The site on ribonuclease P protein component 4 from Methanoregula boonei poses a mixed chemical problem. A binder has to cover a helix bearing charged and aromatic side chains, then reach across a loop of small residues and an adjoining strand, where many of the hydrogen-bonding partners are backbone atoms.

The target sequence: MKDKKRPPSVKPLARERIAVLFSEAEKIFHENPGYSDRYVALARKISMKERVRIDHEYRRRFCHHCSRYLVPGANMRVRVHHGWVAVTCLGCKKTTRYRVERTP

The starting antibody Fv: VH: QVQLVESGGGVVRPGRSLRLSCAASGFTFSKYYMNWVRQAPGKGLEWVAYIWNNGSEKYYRDSVKGRFTISRDDSKNTLYLQMNSLRTEDTAVYYCARGLYRRNPKRGPIRIMDVWGLGTTVTVSS VL: DIVMTQSPLSLSVTPGEPASISCRSSQSLEASPDMNLLDWYLQKPGHSPQLLIYLASERFSGVPDRFSGSGSGTEYTLKISRVEAEDVGVYYCMQSLDIPYTFGQGTKLEIK

Backbone model:
């Protein structure tokens, strides 16, 4: 099966919708955190359905285990190690590790 | 014209209770998270607790957990701190502080204590 | 808890001269690239604290440009390029990376 079935114009729209959802999630976080989480969940659905990767700038902004929107100092814990950043979601208590920039 | 005014401080014996109030004016109270910060006589600042805009989440420093309860009544533009089982080490000036949350696409969201009240004095002594 | 350590604890400065205050944290305050969750406050005599600097280097609204903040990771500095009489008081750094938020012990600035 070929990996491209979708018109190119659909993917730029999907990327724009994902960006808007993360912008809205950030805006409403302290006012209504449940809505922020719903926006993340919707952005992840769009990403999977339209096969569009969520940009690197957003990947630390939500819990990859439970879809909570994450804000430093509010609902997450950050630990910086040599070569790693460990982010723990205070809602689900699971940790995601991010590598600090490296070349293989 | 943004203003926070604390009240309810006083002199009490250990084991007693006090309820602090922080009256807010000049801004839309429900749009801000709120903090309590205290300062023992001659000492530095110590963060005590905060509460999110809609009261959905509350967080405390360990030394006051189980004894203090932060709450808010947005219809009265008032933040509260219920202090039970008071100890001499709770003696301090108590400040309420407004938490500003603002989107910042460059560096991530801004969360700062931008407006502080005048403080109310709590003295716990035998 | 993250421990915040300031130095010096007291500083006496001739008007018009620069001042520098250091703040060190027991762990990195970097939440993400270029996001260092370190704030500076000034408490003038007889007053409540006021915010000066947030995100290590961002000047809060209305703060004179003689105040500047710098640093990253575990080391931060507040500089006053030319001290004025109104700058007297106690300066505190605070981390907002982890609950509980914690302050340094304060640096008292006086005019010589």
């Amino acid at each position: 099966m070929k990996d491209k079935k979708r018109p190119p114009s659909v993917k730029p729209l999907a990327r724009e919708r994902i960006a808007v959802l993360f912008s809205e999630a950030e805006k409403i976080f302290h006012e209504n955190p449940g809505y922020s989480d719903r926006y993340v969940a919707l952005a992840r659905k769009i990403s999977m359905k339209e096969r569009v990767r969520i940009d690197h700038e957003y990947r630390r902004r939500f819990c990859h285990h439970c879809s909570r929107y994450l804000v430093p100092g509010a609902n997450m814990r950050v630990r910086v190690h040599h070569g790693w950043v460990a982010v723990t979601c205070l809602g689900c208590k699971k940790t995601t590790r991010y590598r600090v920039e490296r070349t293989p | 014209q943004v203003q926070l005014v604390e009240s309810g401080g006083g002199v009490v014996r250990p084991g007693r209770s006090l309820r602090l109030s922080c009256a807010a004016s000049g801004f839309t109270f429900s749009k801000y998270y709120m903090n309590w910060v205290r300062q023992a006589p001659g000492k530095g600042l110590e963060w005590v607790a905060y509460i999110w805009n809609n009261g959905s989440e509350k967080y405390y420093r360990d030394s006051v957990k189980g004894r203090f309860t932060i709450s808010r009544d947005d219809s009265k533009n008032t933040l509260y701190l219920q202090m039970n089982s008071l100890r001499t080490e709770d003696t301090a000036v108590y400040y309420c502080a407004r938490g500003l949350y603002r989107r910042n696409p460059k560096r991530g969201p801004i969360r700062i204590m931008d407006v502080w009240g005048l403080g109310t004095t709590v003295t716990v002594s035998s | 808890d993250i421990v915040m350590t300031q130095s010096p604890l007291s500083l006496s400065v001739t008007p018009g001269e620069p001042a520098s205050i250091s703040c060190r944290s027991s762990q990195s305050l970097e939440a993400s690239p270029d996001m260092n969750l370190l704030d500076w406050y000034l408490q003038k005599p007889g007053h409540s604290p006021q915010l000066l600097i947030y995100l290590a280097s961002e000047r809060f609204s209305g703060v004179p440009d003689r105040f500047s903040g710098s640093g990253s990771g575990t080391e931060y500095t507040l500089k006053i390029s030319r001290v004025e009489a109104e700058d007297v008081g106690v300066y505190y750094c605070m981390q907002s990376l982890d609950i509980p938020y914690t302050f340094g012990q304060g640096t008292k600035l006086e005019i010589k």

Binder residues carry H: or L: for the heavy or light chain, numbered sequentially along each, and target residues have no prefix. All structures and binding changes here are computed predictions, not measurements. Each variant is made from the parent, the best design so far, and its mutations carry forward only if it improves on that parent.

We begin with H:N53R + L:S32Y. H:Asn53 rests against His30 and Glu31, while L:Ser32 has no steady partner. Put simply, the variant is predicted to stick just as before. The arginine forms a salt bridge with Glu31 and the tyrosine reaches Arg60 and Pro72, but L:Leu37 leaves Pro72, which may offset the gains.

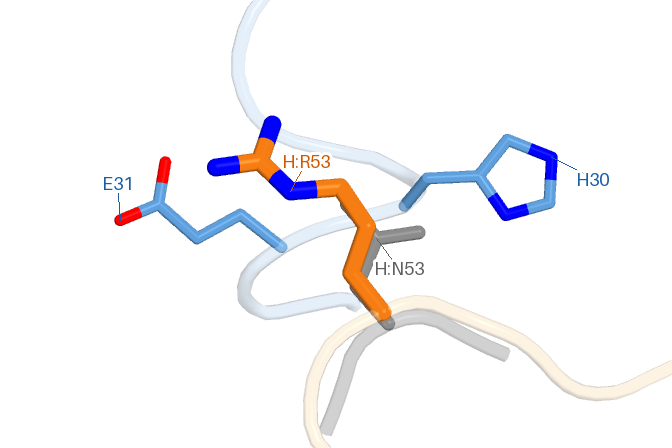
H:N53R beside His30 and Glu31, with the old side chain gray, the new one orange and target residues blue. In every panel, a dashed line is a polar contact in that particular model; the text counts only contacts that most of the models share.

In H:N104H + H:R111T, the original asparagine hydrogen-bonds to Glu26 through its backbone, and the arginine lies over Val71 and Ala74 while bonding to His30 and the Gly73 backbone. Predicted binding deteriorates. The histidine has no steady contact and the threonine only grazes Gly73, probably too short to span helix and loop.

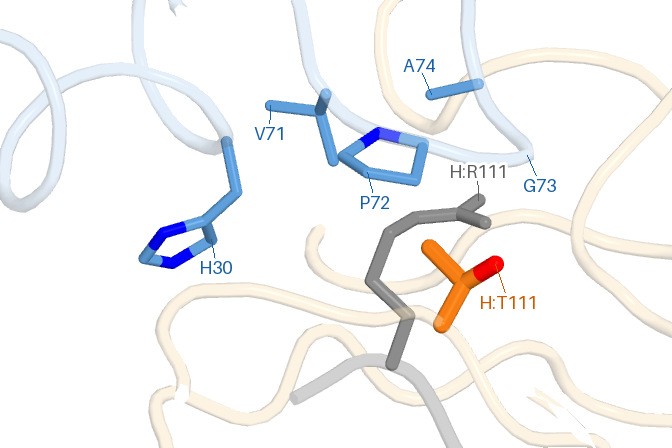
H:R111T with His30 and the Val71 to Ala74 loop.

H:Y33W + H:R111Y replaces that same arginine and a tyrosine that leans on His30. Predicted affinity stays where it was. The tryptophan meets Ala74, and H:Tyr111 bonds to His30 while covering Phe29, Val71 and Ala74, so it can apparently stand in for arginine.

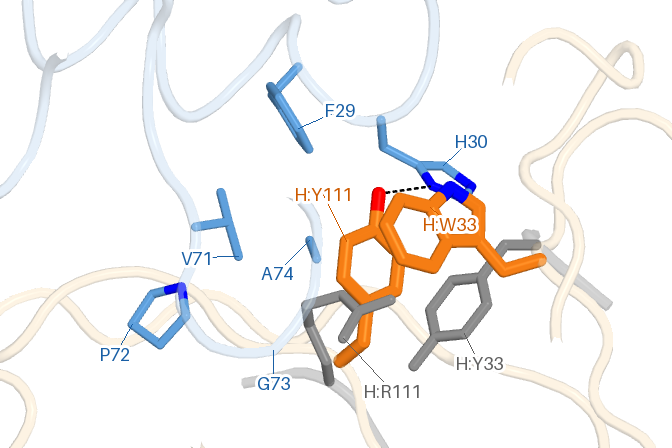
H:Y33W + H:R111Y with Phe29, His30 and Val71 to Ala74.

Next comes H:W52F + L:A31M + L:S96T + L:D98W. H:Trp52 spans Phe29, His30, Pro33, Ala74 and Asn75. L:Ala31 touches Pro72, L:Ser96 grazes Gly73, and L:Asp98 lies against Arg77 and pairs with Arg79. This variant is expected to hold about as tightly as the parent. Phenylalanine gives up Ala74 and Asn75, while methionine adds Met76 and Val78 and the new tryptophan lies along Arg77 to Arg79. Gains and losses may cancel.

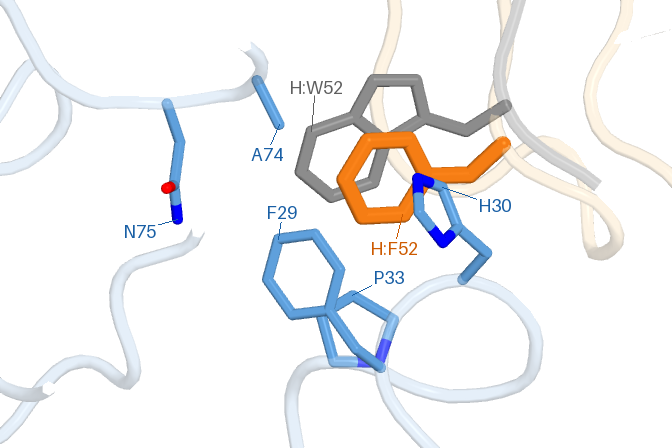
H:W52F among Phe29, His30, Pro33, Ala74 and Asn75.

H:R103W + H:R111T changes the bridging arginine and H:Arg103, which bonds to Ser23 and runs along Glu26 and Lys27. Modelled binding deteriorates sharply. The binder cannot be placed reliably, so there are no new contacts to interpret, though losing both long polar side chains is a plausible cause.

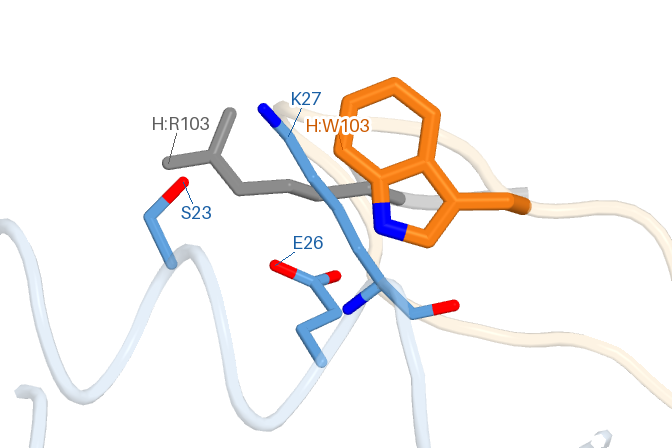
H:R103W with Ser23, Glu26 and Lys27.

H:W52Q + H:Y101M replaces the broad tryptophan and a tyrosine that bonds to the Glu26 backbone and contacts Glu26, Phe29 and His30. Predicted affinity falls steeply. Glutamine retains only Pro33, and methionine loses His30 and the hydrogen bond. Lost aromatic surface is the likely cost, although the two mutations cannot be separated.

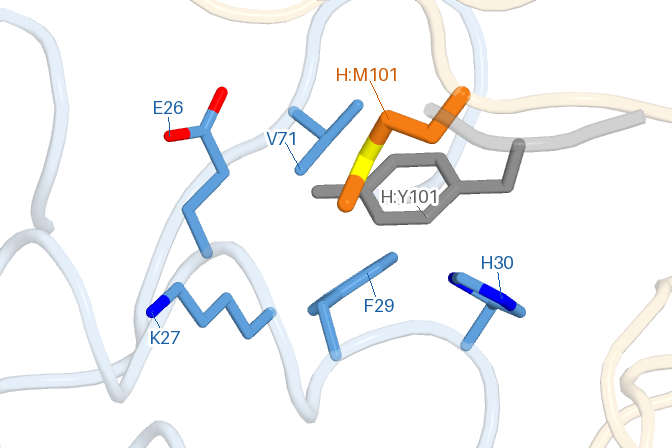
H:Y101M with Glu26, Lys27, Phe29, His30 and Val71.

In H:Y33W + H:P109G, the outgoing tyrosine touches His30 and the proline sits on Glu26 and Val71. The binder is predicted to stick much as before. Glycine only brushes the target, while tryptophan covers Phe29 and Ala74 and perhaps compensates.

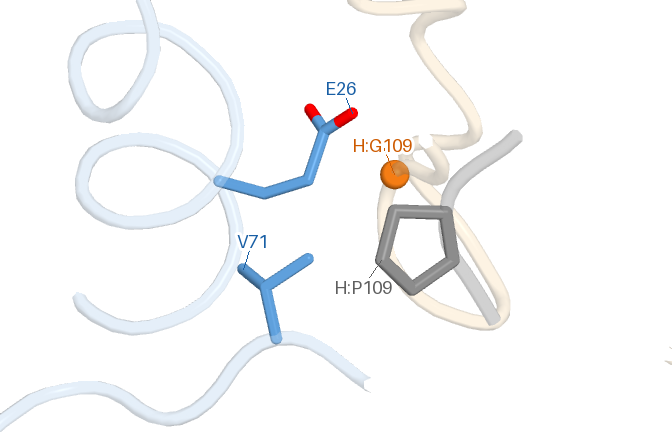
H:P109G beside Glu26 and Val71.

H:K31R + H:W52V alters a lysine that skims Glu31 and the tryptophan lying between helix and loop. Computed binding is far weaker than the parent's. Arginine skims Glu31 just as lysine does, but valine reaches only Pro33, making the lost ring the likelier cause.

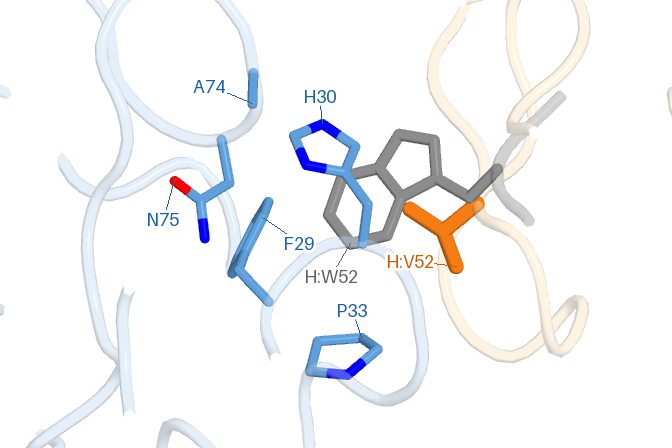
H:W52V among Phe29, His30, Pro33, Ala74 and Asn75.

H:N104R + H:R111T revisits the asparagine bonded to Glu26 and the arginine linking His30 to Gly73. With this pair, predicted affinity falls. The new residues only graze Glu26 and Pro72, respectively. The threonine is common to three weakened variants, which casts suspicion on it without isolating it.

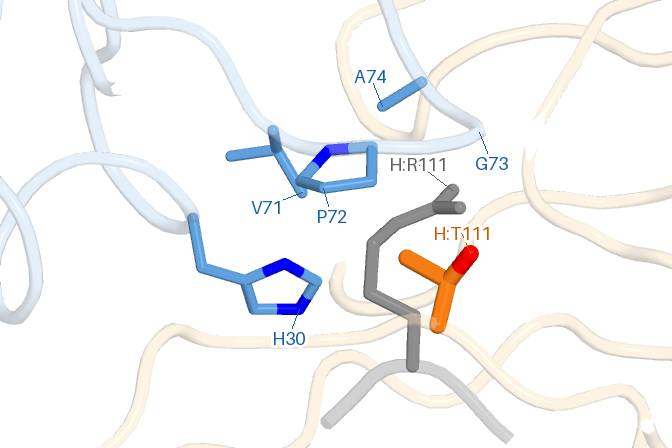
H:R111T with His30, Val71, Pro72, Gly73 and Ala74.

H:Y33W + H:W52S + H:R111Y + L:S96T changes three heavy-chain neighbours of His30 and the serine near Gly73. This variant is expected to stick far less tightly. Both new aromatics contact Phe29 and Ala74, and the threonine backbone bonds to Gly73, but H:Ser52 has no steady partner. In this setting the added rings seem unable to replace H:Trp52.

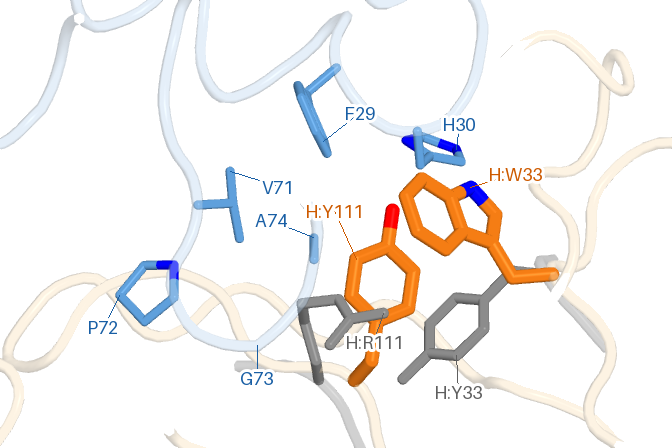
H:Y33W + H:R111Y near Phe29, His30 and Val71 to Ala74.

H:Y33W + H:R111Y + L:S96T + L:D98N combines three of those mutations, around His30 and Gly73, with one at the aspartate paired to Arg79. Predicted binding improves, and this becomes the parent. H:Trp33 covers Phe29 and Ala74, H:Tyr111 has no steady contact here, and L:Thr96 brushes the loop. L:Asn98 trades the salt bridge for packing and a backbone hydrogen bond at Val78. Since the heavy-chain pair alone is neutral, the light-chain changes probably matter, perhaps through this hold on the strand.

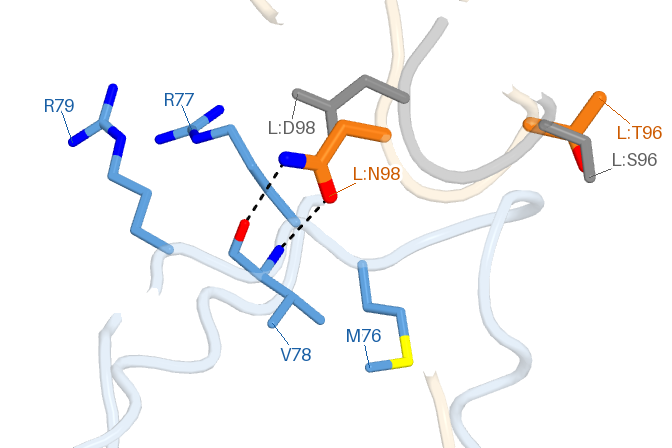
L:S96T + L:D98N with Met76, Arg77, Val78 and Arg79.

On this parent, H:N53R + L:S32Y replaces an asparagine bonded to the His30 and Glu31 backbone and a serine that is still unengaged. Predicted affinity rises, and both mutations carry forward. Arginine lies against His30 and Glu31, while tyrosine bonds to the Arg60 backbone and contacts Arg60, Arg61 and Pro72. This time L:Leu37 does not lose Pro72, which may be why a previously neutral pair now helps.

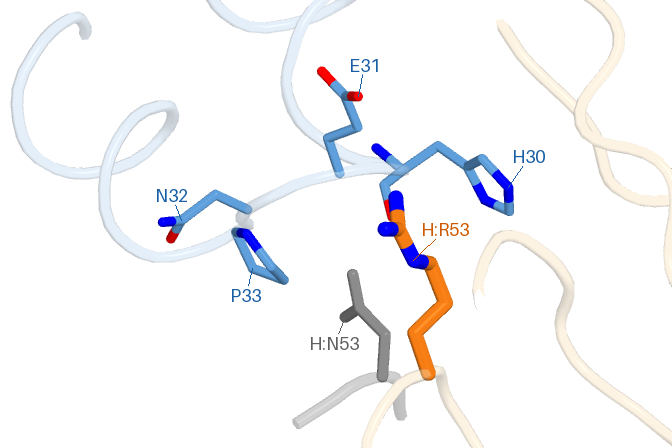
H:N53R with His30, Glu31, Asn32 and Pro33.

In H:W52S + H:I110F + L:T96R + L:I99L, the outgoing tryptophan covers Phe29, Pro33, Ala74 and Asn75, H:Ile110 has no steady contact, and the light-chain residues skim the loop around Gly73. The variant is predicted to stick just as the parent does. Serine again disengages and the other new residues touch only lightly. Fresh contacts elsewhere, including a salt bridge from L:Asp34 to Arg102, may compensate, or this parent may depend less on H:Trp52.

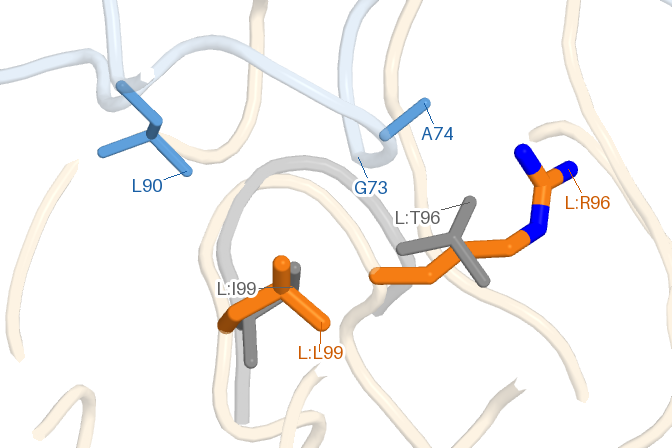
L:T96R + L:I99L with Gly73, Ala74 and Leu90.

H:Y101T + H:G108W changes the tyrosine on Glu26, Phe29 and His30 and a glycine that grazes Glu26 and Arg61. Modelled binding slips slightly. Threonine keeps Phe29 and bonds to His30, and tryptophan spreads over Arg60, Arg61, Pro72 and Met76. That added surface apparently does not quite repay the lost tyrosine and the His30 contacts that H:Arg53 and H:Tyr111 give up.

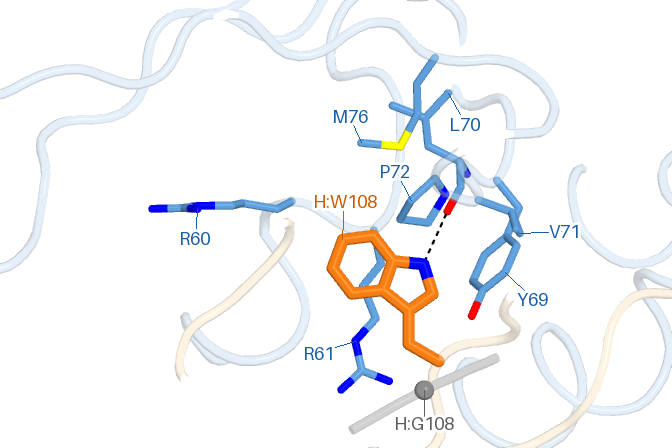
H:G108W with Arg60, Arg61, Tyr69 to Pro72 and Met76.

H:I110F + L:I99L takes the two isoleucines on their own, the first unengaged and the second skimming Gly73, Ala74 and Leu90. Predicted affinity rises slightly, making this the new parent. Phenylalanine finds no steady partner, leucine adds a glancing touch on Arg77, and H:Trp33 gains His30. The contacts do not clearly explain the gain, which may be indirect.

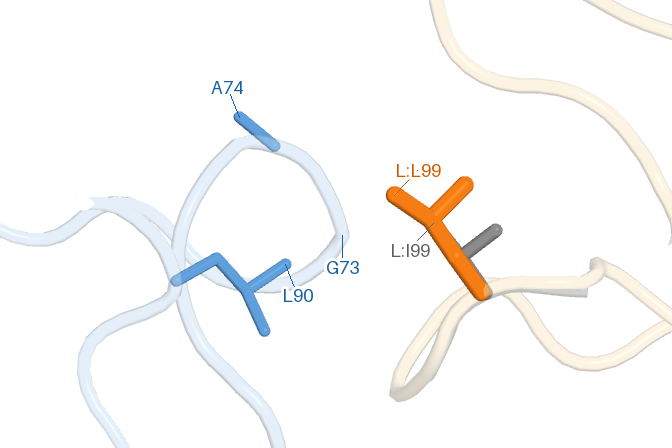
L:I99L with Gly73, Ala74 and Leu90.

H:W52S + H:R53N + H:P109G + H:I112T replaces the spanning tryptophan, the arginine on His30 and Glu31, the proline on Glu26 and Val71, and an unengaged isoleucine. The binder is expected to stick about as tightly as before. Serine and threonine make no steady contact, but asparagine bonds to the helix backbone and the glycine backbone bonds to Glu26. These hydrogen bonds, with others gained elsewhere, may balance the lost packing.

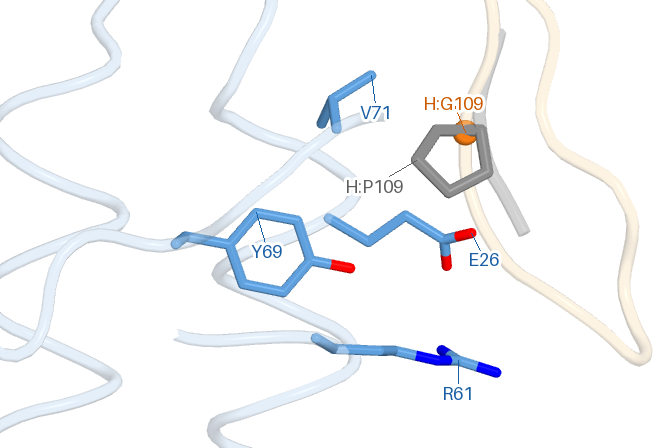
H:P109G with Glu26, Arg61, Tyr69 and Val71.

H:G99H + H:I112T alters a glycine that just reaches His30 and the same unengaged isoleucine. Predicted binding holds steady, so the parent stands. Neither new side chain settles against the target, which probably explains the indifference.

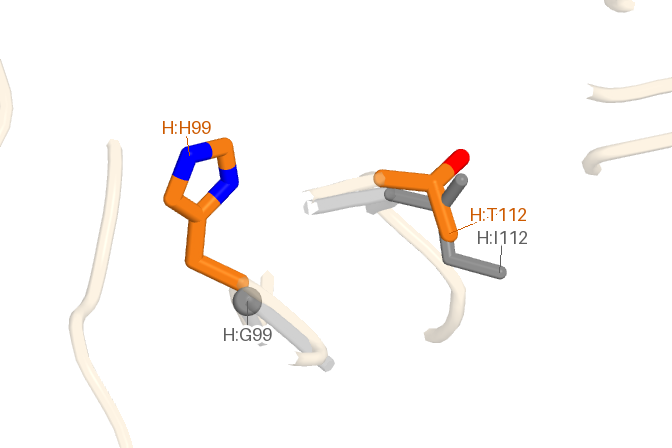
H:G99H + H:I112T, with no target residue close enough to draw.

The best design is therefore H:Y33W + H:N53R + H:I110F + H:R111Y + L:S32Y + L:S96T + L:D98N + L:I99L. It is predicted to bind far better than the start, with a confidently modelled interface.

Its sequence: VH: QVQLVESGGGVVRPGRSLRLSCAASGFTFSKYWMNWVRQAPGKGLEWVAYIWRNGSEKYYRDSVKGRFTISRDDSKNTLYLQMNSLRTEDTAVYYCARGLYRRNPKRGPFYIMDVWGLGTTVTVSS VL: DIVMTQSPLSLSVTPGEPASISCRSSQSLEAYPDMNLLDWYLQKPGHSPQLLIYLASERFSGVPDRFSGSGSGTEYTLKISRVEAEDVGVYYCMQTLNLPYTFGQGTKLEIK

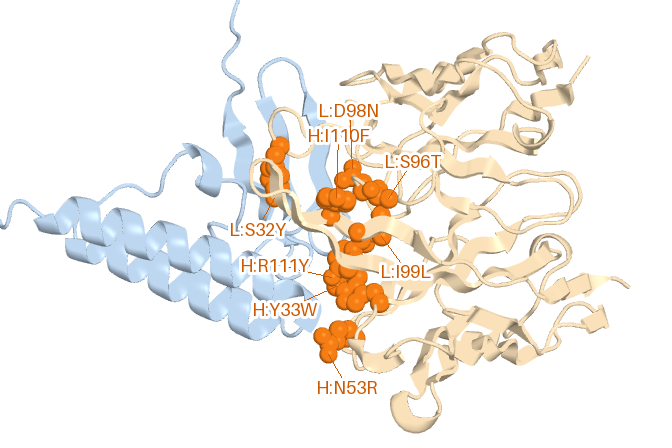
The final complex, with the target pale blue, the binder pale orange and the mutated side chains as orange spheres.

Against this target, the predictions favor aromatic cover where Phe29 and His30 meet the Val71 to Asn75 loop, supplied here by H:Trp33, H:Trp52 and H:Tyr101. Position H:111 suits a long side chain that can hydrogen-bond to His30, either arginine or tyrosine. Along the helix, H:Arg103 pairs with Glu26 and H:Arg53 lies against Glu31.

The loop and strand call for partners for their backbone: H:Tyr50, L:Leu97 and L:Tyr101 around Gly73, and the neutral amides L:Gln27 and L:Asn98 at Val78. A tyrosine at L:32 extends the interface to Arg60 and Arg61.

The predictions argue against threonine at H:111 and, more tentatively, against removing the ring at H:101. Nonaromatic residues at H:52 are also risky, since serine is tolerated only in the improved parents and alongside other mutations. Because these preferences come from combined mutations and shift with the parent, a neutral pair is worth trying again once the surrounding interface has changed.